The target is the Retrotransposon Copia-like N-terminal domain-containing protein from Cuscuta europaea.

Target sequence: MTSNIIFPLNPTEDPSSPYYLHPSDHAGLRIISETLTGENFNAWKKSVTMAFSVKNKMGFLVASIAQPKSEDSVAYSVWYRINALILSWLIYSISPEICSTFLYFTSTKDLWDEIHLCYGKSDGPPCFASKNPLGNIP

Starting minibinder sequence: SLSAEEVFKIVEELRKKYGLADFIRALHLLRINFAAYYGGGESEKEALVKALENAIEIIEEIDLESEEDKKAKEELLKILRELKEAVAQ

Computed backbone of the complex, before any changes:
Amino acid sequence: MTSNIIFPLNPTEDPSSPYYLHPSDHAGLRIISETLTGENFNAWKKSVTMAFSVKNKMGFLVASIAQPKSEDSVAYSVWYRINALILSWLIYSISPEICSTFLYFTSTKDLWDEIHLCYGKSDGPPCFASKNPLGNIP
Amino acid sequence: SLSAEEVFKIVEELRKKYGLADFIRALHLLRINFAAYYGGGESEKEALVKALENAIEIIEEIDLESEEDKKAKEELLKILRELKEAVAQ
């Protein structure tokens, strides 16, 4: 404390903060070594978890870091950029053949949860199955 | 000097014209990456140029076997490079 005049007051400037982006962290990177094919969910999940833990971004994925309510706030701008970046990384890790059902998610948490619903239990294409089981009850 | 709205109208037409899943994903990533740059405070022009560069790089790295697909790749790249130039003016 004694030698520092300036404290890191902005979490985007604090390397220990989940809001910090290293200069090498940009869109278009392939940081996840596994590509999701529908038959390798557990391997893919481990690869994503490892990559996002290294980048200190797991909180956005599991929503321990919440989306700010006001789109006009500075906090929303910071969250939005990180969410878009992480979404780009996740989408790029999904094989093109199955990616079409996941393209329109705007929240990384929602995408992560949906992939778990589709593939987290067994192999195959469970995504065509209804996500609303109560909607089929007469 | 094309606006984001004009660019994404063209990108949507390209998404419909080129049916390969690799191209569709790359074109969708273009939209996501634009949102990341623009939401991060870059100007609309700067965000479009960077997102187009990202999409071009992604598509350039796709390995394709059929000559028809290779031709489609080169056509798509040409269009995206022309869009990038038009936005940059």
């Amino acid at each position: 404390m004694t030698s520092n005049i300036i404290f890191p007051l902005n979490p985007t400037e604090d390397p220990s903060s989940p809001y910090y982006l290293h200069p090498s962290d940009h869109a278009g990177l392939r940081i996840i070594s596994e590509t999701l094919t529908g038959e390798n969910f557990n391997a893919w999940k481990k690869s994503v978890t490892m990559a996002f833990s290294v980048k200190n971004k797991m909180g956005f994925l599991v929503a321990s870091i919440a989306q700010p309510k006001s789109e006009d706030s500075v906090a929303y701008s910071v969250w939005y950029r990180i969410n878009a970046l992480i979404l780009s990384w996740l989408i790029y890790s999904i094989s093109p053949e199955i990616c079409s059902t996941f393209l329109y998610f705007t929240s990384t948490k929602d995408l992560w949860d949906e992939i778990h619903l589709c593939y987290g239990k067994s192999d195959g294409p469970p995504c065509f199955a209804s996500k609303n089981p109560l909607g089929n009850i007469p | 000097s094309l606006s984001a709205e004009e660019v994404f109208k063209i990108v949507e037409e390209l998404r419909k014209k080129y049916g390969l899943a690799d191209f569709i994903r790359a074109l969708h990533l273009l939209r996501i990456n634009f949102a990341a740059y623009y939401g991060g405070g870059e100007s609309e022009k700067e965000a479009l140029v960077k997102a187009l560069e990202n999409a071009i790089e992604i598509i350039e790295e796709i390995d394709l076997e059929s000559e028809e697909d290779k031709k489609a790749k080169e056509e798509l790249l040409k269009i995206l490079r022309e869009l990038k130039e038009a936005v940059a003016q």

Every structure and binding effect described here is a computed prediction, and nothing has been measured.

What does L29N do to the starting binder, whose L29 rests against target S88, I91 and Y92? The edit is predicted to weaken binding greatly, and the mutant cannot be placed reliably on the target. A polar amide is probably a poor substitute for leucine against the nonpolar surfaces of I91 and Y92. The starting design remains the template, the best design so far, from which each mutant is made and against which it is judged.

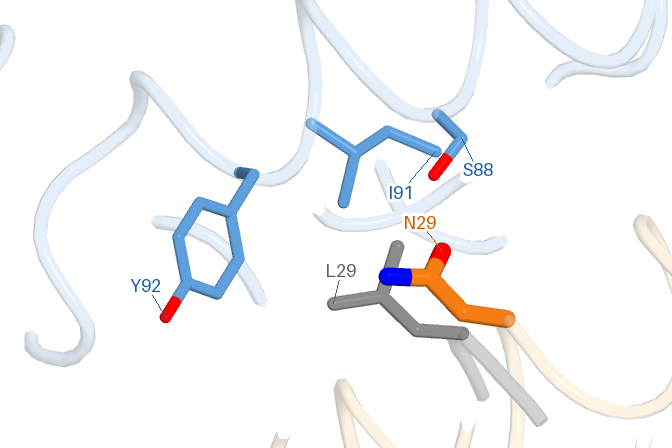
L29N beside target S88, I91 and Y92, with the old side chain gray, the new one orange and target residues blue. Throughout, dashed lines are the polar contacts of just the one model drawn; the discussion ignores those that don't recur across predictions.

How does L29S fare, with serine replacing the leucine that meets target S88, I91 and Y92? It is also predicted to diminish binding sharply, and no trustworthy complex emerges. Serine is both small and polar, so it likely leaves this hydrophobic patch uncovered.

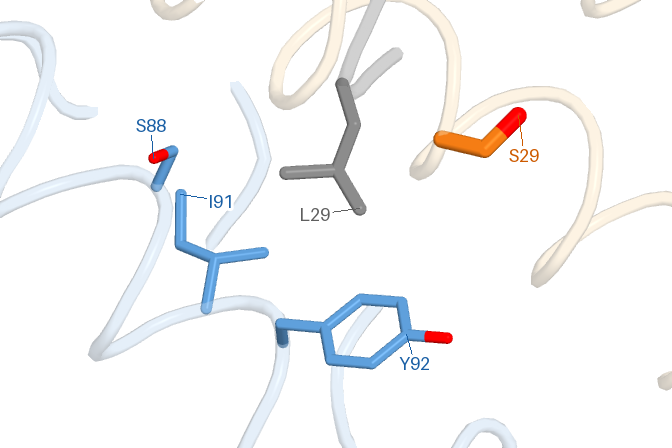
L29S with target S88, I91 and Y92.

What follows from G19P and G39A, given that binder G19 lies in a loop without lasting target contact and G39, in helix 2, only grazes target S77 and Y80? The pair is predicted to strengthen binding, and this mutant becomes the template. Binder A39 now rests on target Y80 and R81, while P19 remains uninvolved. The added methyl group plausibly fills a small gap and steadies the helix, though proline could also help by stiffening the loop.

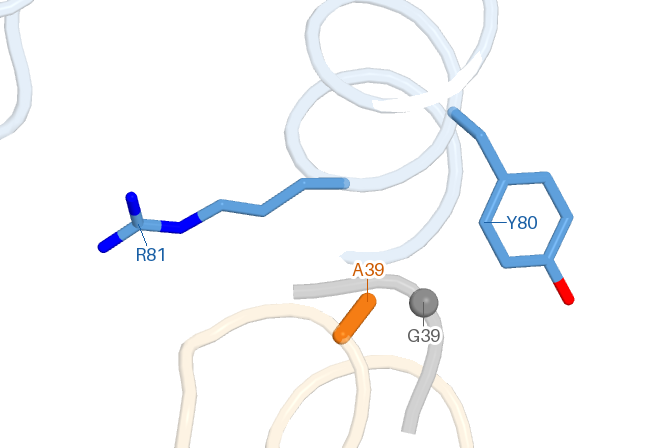
G39A next to target Y80 and R81.

Binder I24, in helix 2, just brushes target L103, so what happens with I24F? This edit is predicted to weaken binding and is dropped. The phenylalanine does settle against L103, so the contacts do not explain the loss. More contact need not mean a better design.

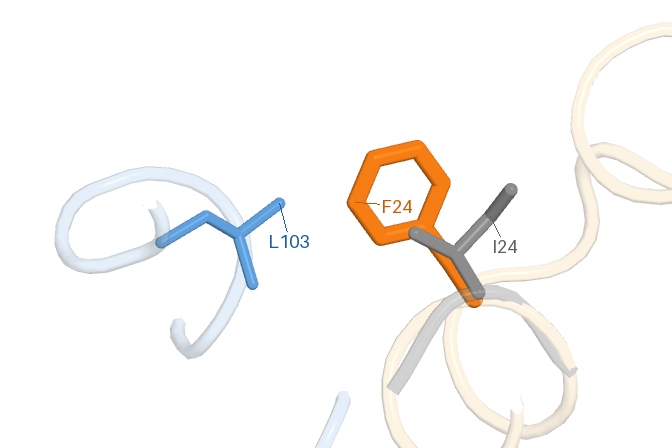
I24F near target L103.

What is the effect of A36V, which enlarges a helix 2 alanine lying against target A84? It is predicted to boost binding and joins the template. Valine keeps the A84 contact and also reaches target A27 and L85. Because the edit comes alone, the gain belongs to it, probably because the branched side chain covers more of this nonpolar surface.

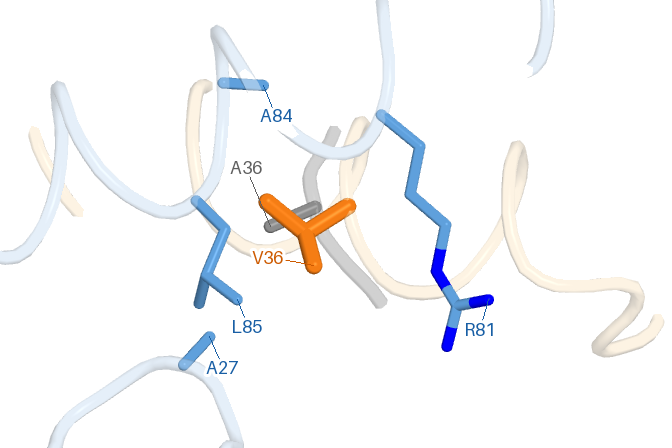
A36V among target A27, R81, A84 and L85.

How do A21P, D22S and N54I act together, when binder A21 and D22 touch target P96, D22 lies near the similarly charged target E97, and N54 in helix 3 skims target A27 and G28? The combination is predicted to strengthen binding, and all three edits enter the template. Binder P21 and S22 still meet P96, and I54 sits firmly on A27 and G28. Elsewhere, binder H28 gains target Y104, while V36 loses target A27. Less charge repulsion, better nonpolar contact and a stiffer start to helix 2 may each contribute, but their shares cannot be separated.

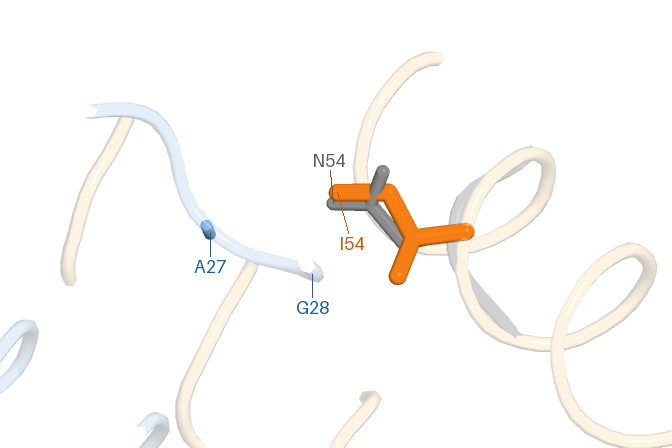
N54I beside target A27 and G28.

Binder R25, in helix 2, lies along target I91, Y92, P96 and C99, hydrogen bonds to the backbone of Y92 and I94, and sits near the positively charged target R30. What does reversing its charge with R25E do? The edit is predicted to weaken binding severely, leaving no dependable bound arrangement. Glutamate might attract R30, but it cannot donate hydrogen bonds to backbone carbonyls, which appears to matter more.

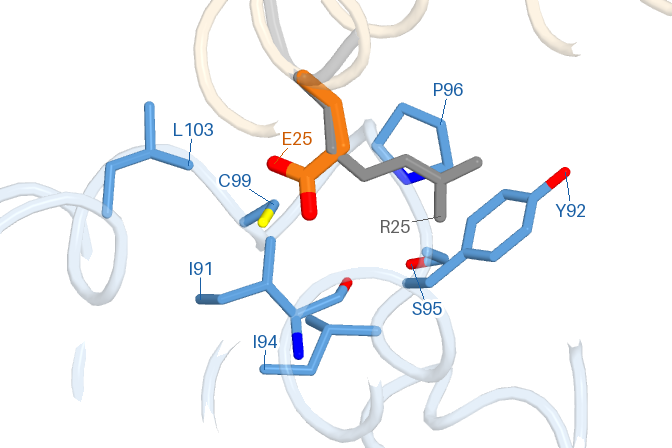
R25E overlaid on the template's pose, near target I91, Y92, I94, P96 and C99.

What about R25Q, I32Q and A35K, which replace that arginine, a helix 2 isoleucine touching target A84 and S88, and an alanine touching target Y80? Predicted binding is essentially unchanged, and the template stays as it is. Binder Q25 hydrogen bonds to the backbone of target I91 and I94 and still meets P96 and C99. Binder Q32 bonds to the backbone of target A84 and touches L87 and S88, while K35 only grazes target Y80 and A84. This suggests that position 25 needs a hydrogen bond donor more than a charge, although the edits could be offsetting one another.

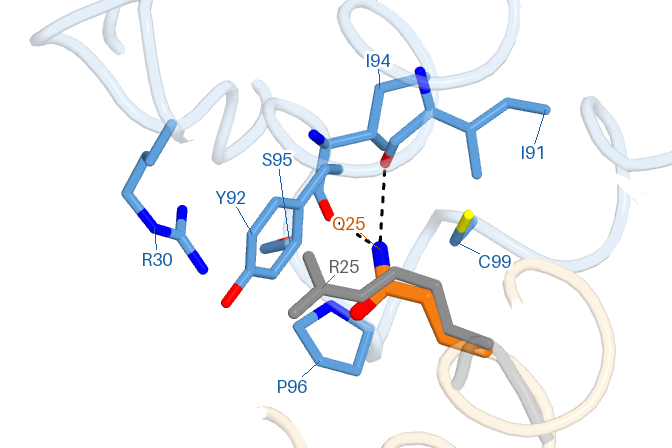
R25Q with target R30, I91, Y92, I94, P96 and C99.

Binder H28, in helix 2, touches target L103 and Y104 and hydrogen bonds to the L103 backbone, A39 meets target Y80 and R81, and I54 covers target A27 and G28. How does a mutant with H28W, A39L and I54V compare? These edits are predicted to diminish binding greatly. The tryptophan spreads across target I91, C99 and F102 through F105 but lacks the backbone bond. Binder L39 keeps both partners, V54 loses steady contact, and the hydrogen bond from binder N33 to target S88 disappears. The bulkier side chains may push the helix out of its seat.

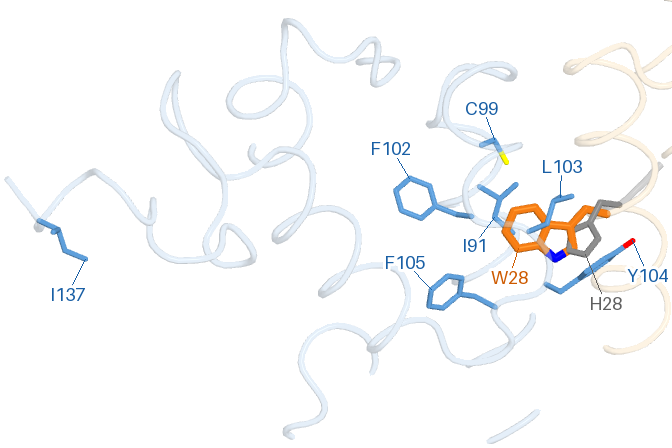
H28W among target I91, C99, F102, L103, Y104 and F105.

What results from R25Y, R31M and Y37V in helix 2, where R25 bonds to the target backbone, R31 has no regular target partner and Y37 touches target A27? Together they are predicted to weaken binding drastically, and the binder's position becomes uncertain. A rigid tyrosine probably cannot reproduce arginine's backbone bonds, though the other edits may share the blame.

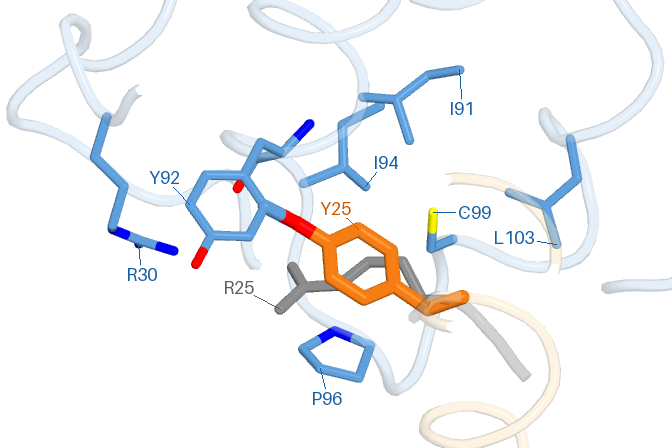
R25Y near target R30, I91, Y92, I94 and P96.

What if R25M replaces the arginine bonded to the backbone of target Y92 and I94, while I54R replaces the isoleucine on target A27 and G28? The pair is predicted to diminish binding steeply. Binder M25 touches target Y92, P96 and C99 but makes no hydrogen bonds to them. Binder R54 bonds to the backbone of target G28, yet N33 loses its bond to target S88. The new bond seemingly cannot make up for the lost bonds and packing.

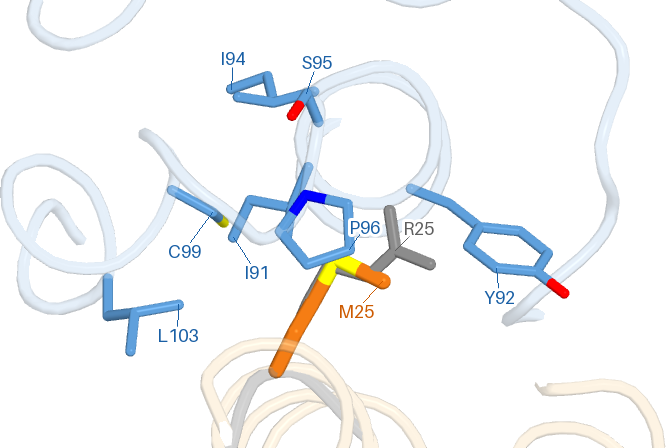
R25M beside target I91, Y92, I94, P96 and C99.

How does the binder respond to R31D, Y37F and A39D, given that its R31 makes no lasting target contact, Y37 meets target A27 and A39 meets target Y80 and R81? This set is predicted to weaken binding greatly. Binder F37 and D39 keep the same partners and D31 has none, but N33 loses its bond to target S88 and A35 leaves target Y80. Aspartate may fit poorly against that aromatic ring despite the nearby arginine, and the added aspartates could also unsettle the helix.

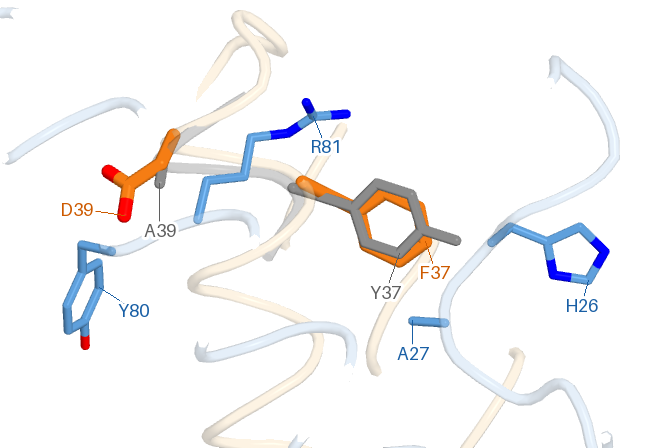
A39D and Y37F with target H26, A27, Y80 and R81.

What do I32L and E61K change, when binder I32 lies against target A84 and S88 and E61, in helix 3, scarcely reaches target Y92? They are predicted to leave binding about the same, so neither is kept. Binder L32 touches target L87 and S88, K61 has no steady partner, and V36 regains target A27. Position 32 seems able to accept another side chain of similar size.

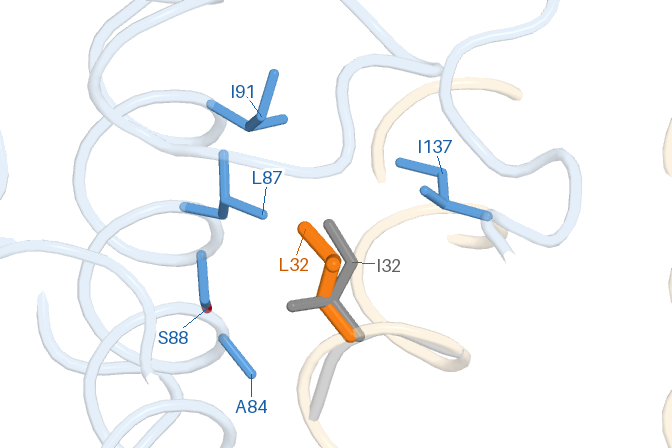
I32L among target A84, L87, S88 and I91.

What comes of L29V and A39T, which shorten the leucine on target S88, I91 and Y92 and enlarge the alanine on target Y80 and R81? The edits are predicted to diminish binding by a wide margin. Binder V29 meets target A27 and Y92 but no longer S88 or I91, and T39 only brushes target R81. Binder R25 loses its bond to target Y92, and N33 switches its bond from target S88 to the A27 backbone. The helix appears to shift, and either branched residue could be responsible.

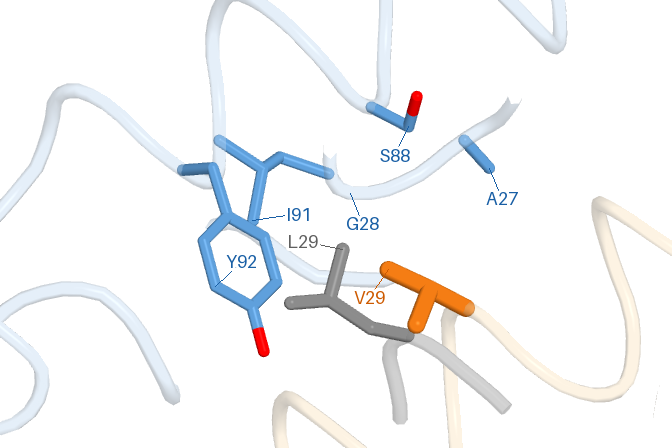
L29V with target A27, G28, S88, I91 and Y92.

Where do P21S and R25M lead, replacing the proline on target P96 and the arginine that bonds to the nearby target backbone? They are predicted to weaken binding sharply. Binder S21 keeps the P96 contact and adds a hydrogen bond to its backbone, while M25 again touches target Y92, P96 and C99 without bonding. Losing arginine's bonds is a likely cause, although losing proline's rigidity may also count.

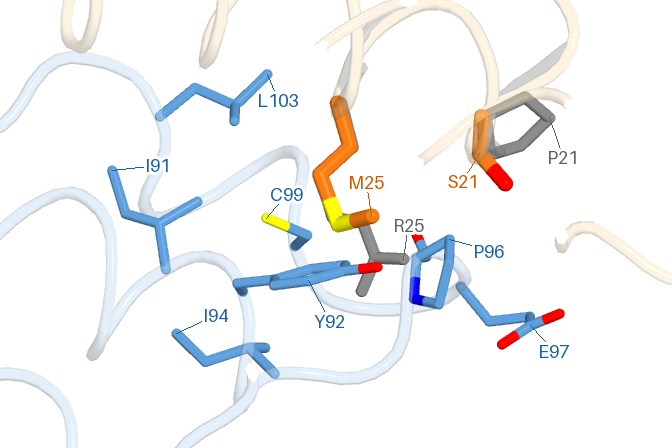
R25M and P21S near target Y92, I94, P96, E97 and C99.

Binder L29 touches target S88, I91 and Y92, I32 touches target A84 and S88, and I54 touches target A27 and G28. What happens with L29F, I32G and I54N? The combination is predicted to diminish binding severely, and no reliable complex is found. Phenylalanine may crowd its site, glycine removes a side chain and may loosen the helix, and asparagine gives up nonpolar surface, but no single cause can be picked out.

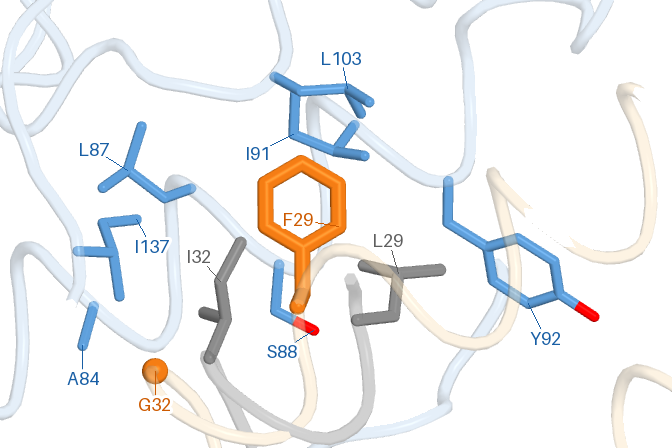
L29F and I32G overlaid on the template's pose, beside target A84, L87, S88, I91 and Y92.

How do P21S, H28F and I54D fare in place of the proline on target P96, the histidine on target L103 and Y104, and the isoleucine on target A27 and G28? They are predicted to weaken binding greatly. Binder S21 still meets P96, F28 touches target I91 and L103 without histidine's backbone bond, and D54 makes no lasting contact. As with tryptophan, a larger ring at position 28 may not compensate for that bond, though both mutants also lose the packing at position 54.

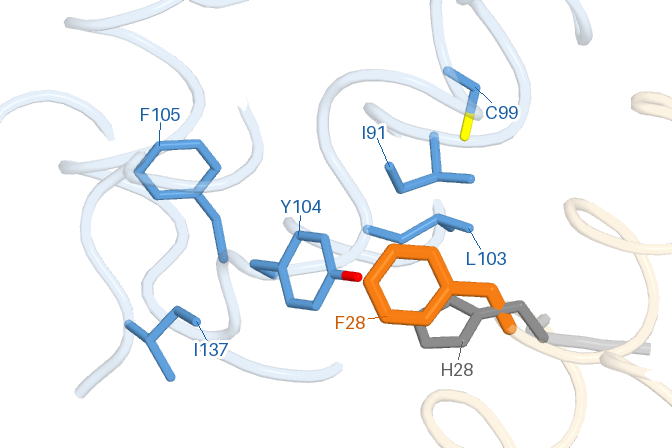
H28F among target I91, C99, L103, Y104 and F105.

What is the outcome of P21E, R25M and I32V, where binder P21 touches target P96, R25 bonds to target Y92 and I94, and I32 meets target A84 and S88? These edits are predicted to diminish binding drastically. Binder E21 lies against target P96 and E97, V32 meets target L87 and S88, and M25 again lacks the backbone bonds. That loss is common to every M25 mutant, though none tests it alone, and placing glutamate beside target E97 may add repulsion.

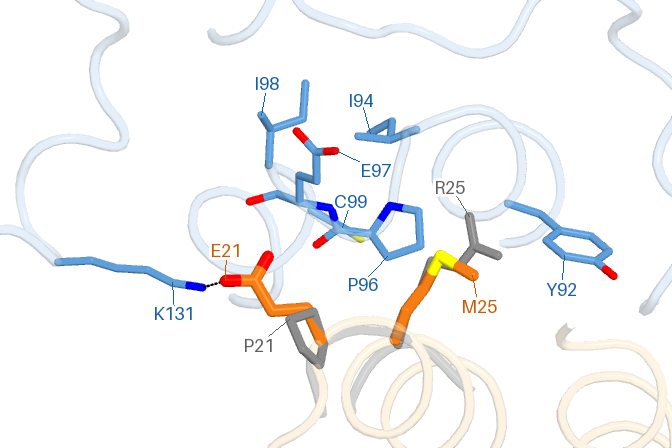
R25M and P21E with target Y92, I94, P96, E97 and C99.

What do P21G and R31Y do, given that binder P21 rests on target P96 and R31 has no steady target partner? The pair is predicted to weaken binding substantially, far below the template. Binder G21 hardly reaches P96, Y31 finds no partner, N33 loses its bond to target S88, and Y37 leaves target A27. Glycine probably costs both contact and rigidity, though an indirect effect from position 31 remains possible.

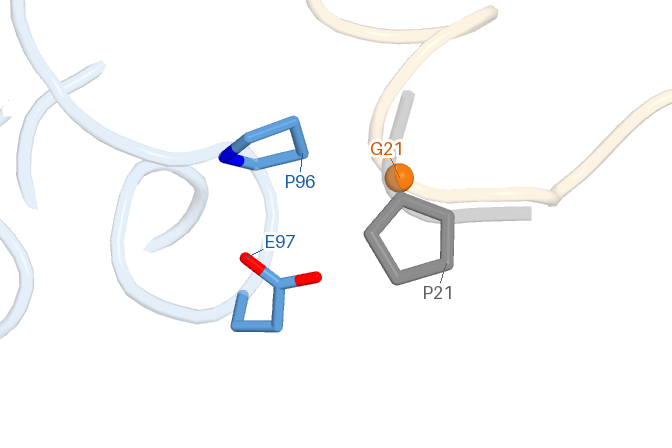
P21G beside target P96 and E97.

The best design overall carries G19P, A21P, D22S, A36V, G39A and N54I. Together these edits are predicted to strengthen binding greatly over the starting design, and the interface is modelled with confidence.

Final sequence: SLSAEEVFKIVEELRKKYPLPSFIRALHLLRINFAVYYAGGESEKEALVKALEIAIEIIEEIDLESEEDKKAKEELLKILRELKEAVAQ

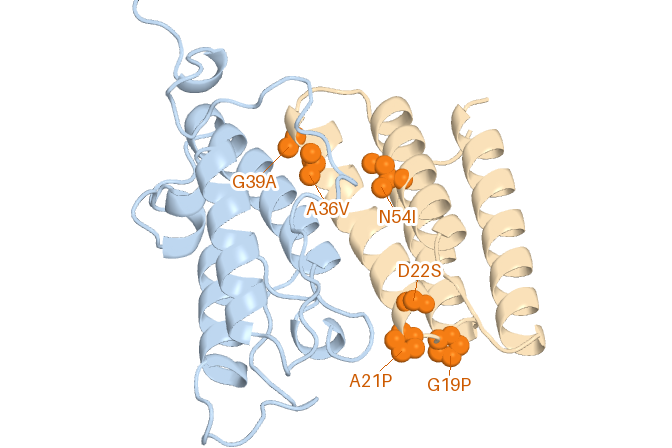
The whole final complex, with the target pale blue, the binder pale orange and side chains that differ from the start as orange spheres.

The predictions favor a binder whose helix 2 combines snug nonpolar contact with well-placed hydrogen bonds. At its center, binder L29 covers target S88, I91 and Y92. Binder position 25 appears to need a flexible donor that reaches the target backbone around I94: arginine, or possibly glutamine. Binder H28 bonds to the backbone of target L103 and N33 to target S88, a bond missing from several mutants with much weaker predicted binding.

Around this core, the favored binder has P21 and an uncharged S22 at target P96, a medium-sized residue at position 32, V36 on target A84 and L85, and small alanines at positions 35 and 39 against target Y80. From helix 3, nonpolar I54 covers target A27 and G28, and I58 meets target Y92.

The clearest things to avoid, each predicted to weaken binding on its own, are small polar residues at binder position 29, glutamate at 25 and, less severely, phenylalanine at 24. Evidence from combined edits is less certain, but it argues against methionine or tyrosine at 25, larger rings at 28, anything bigger than alanine at 39, and giving up P21 or I54.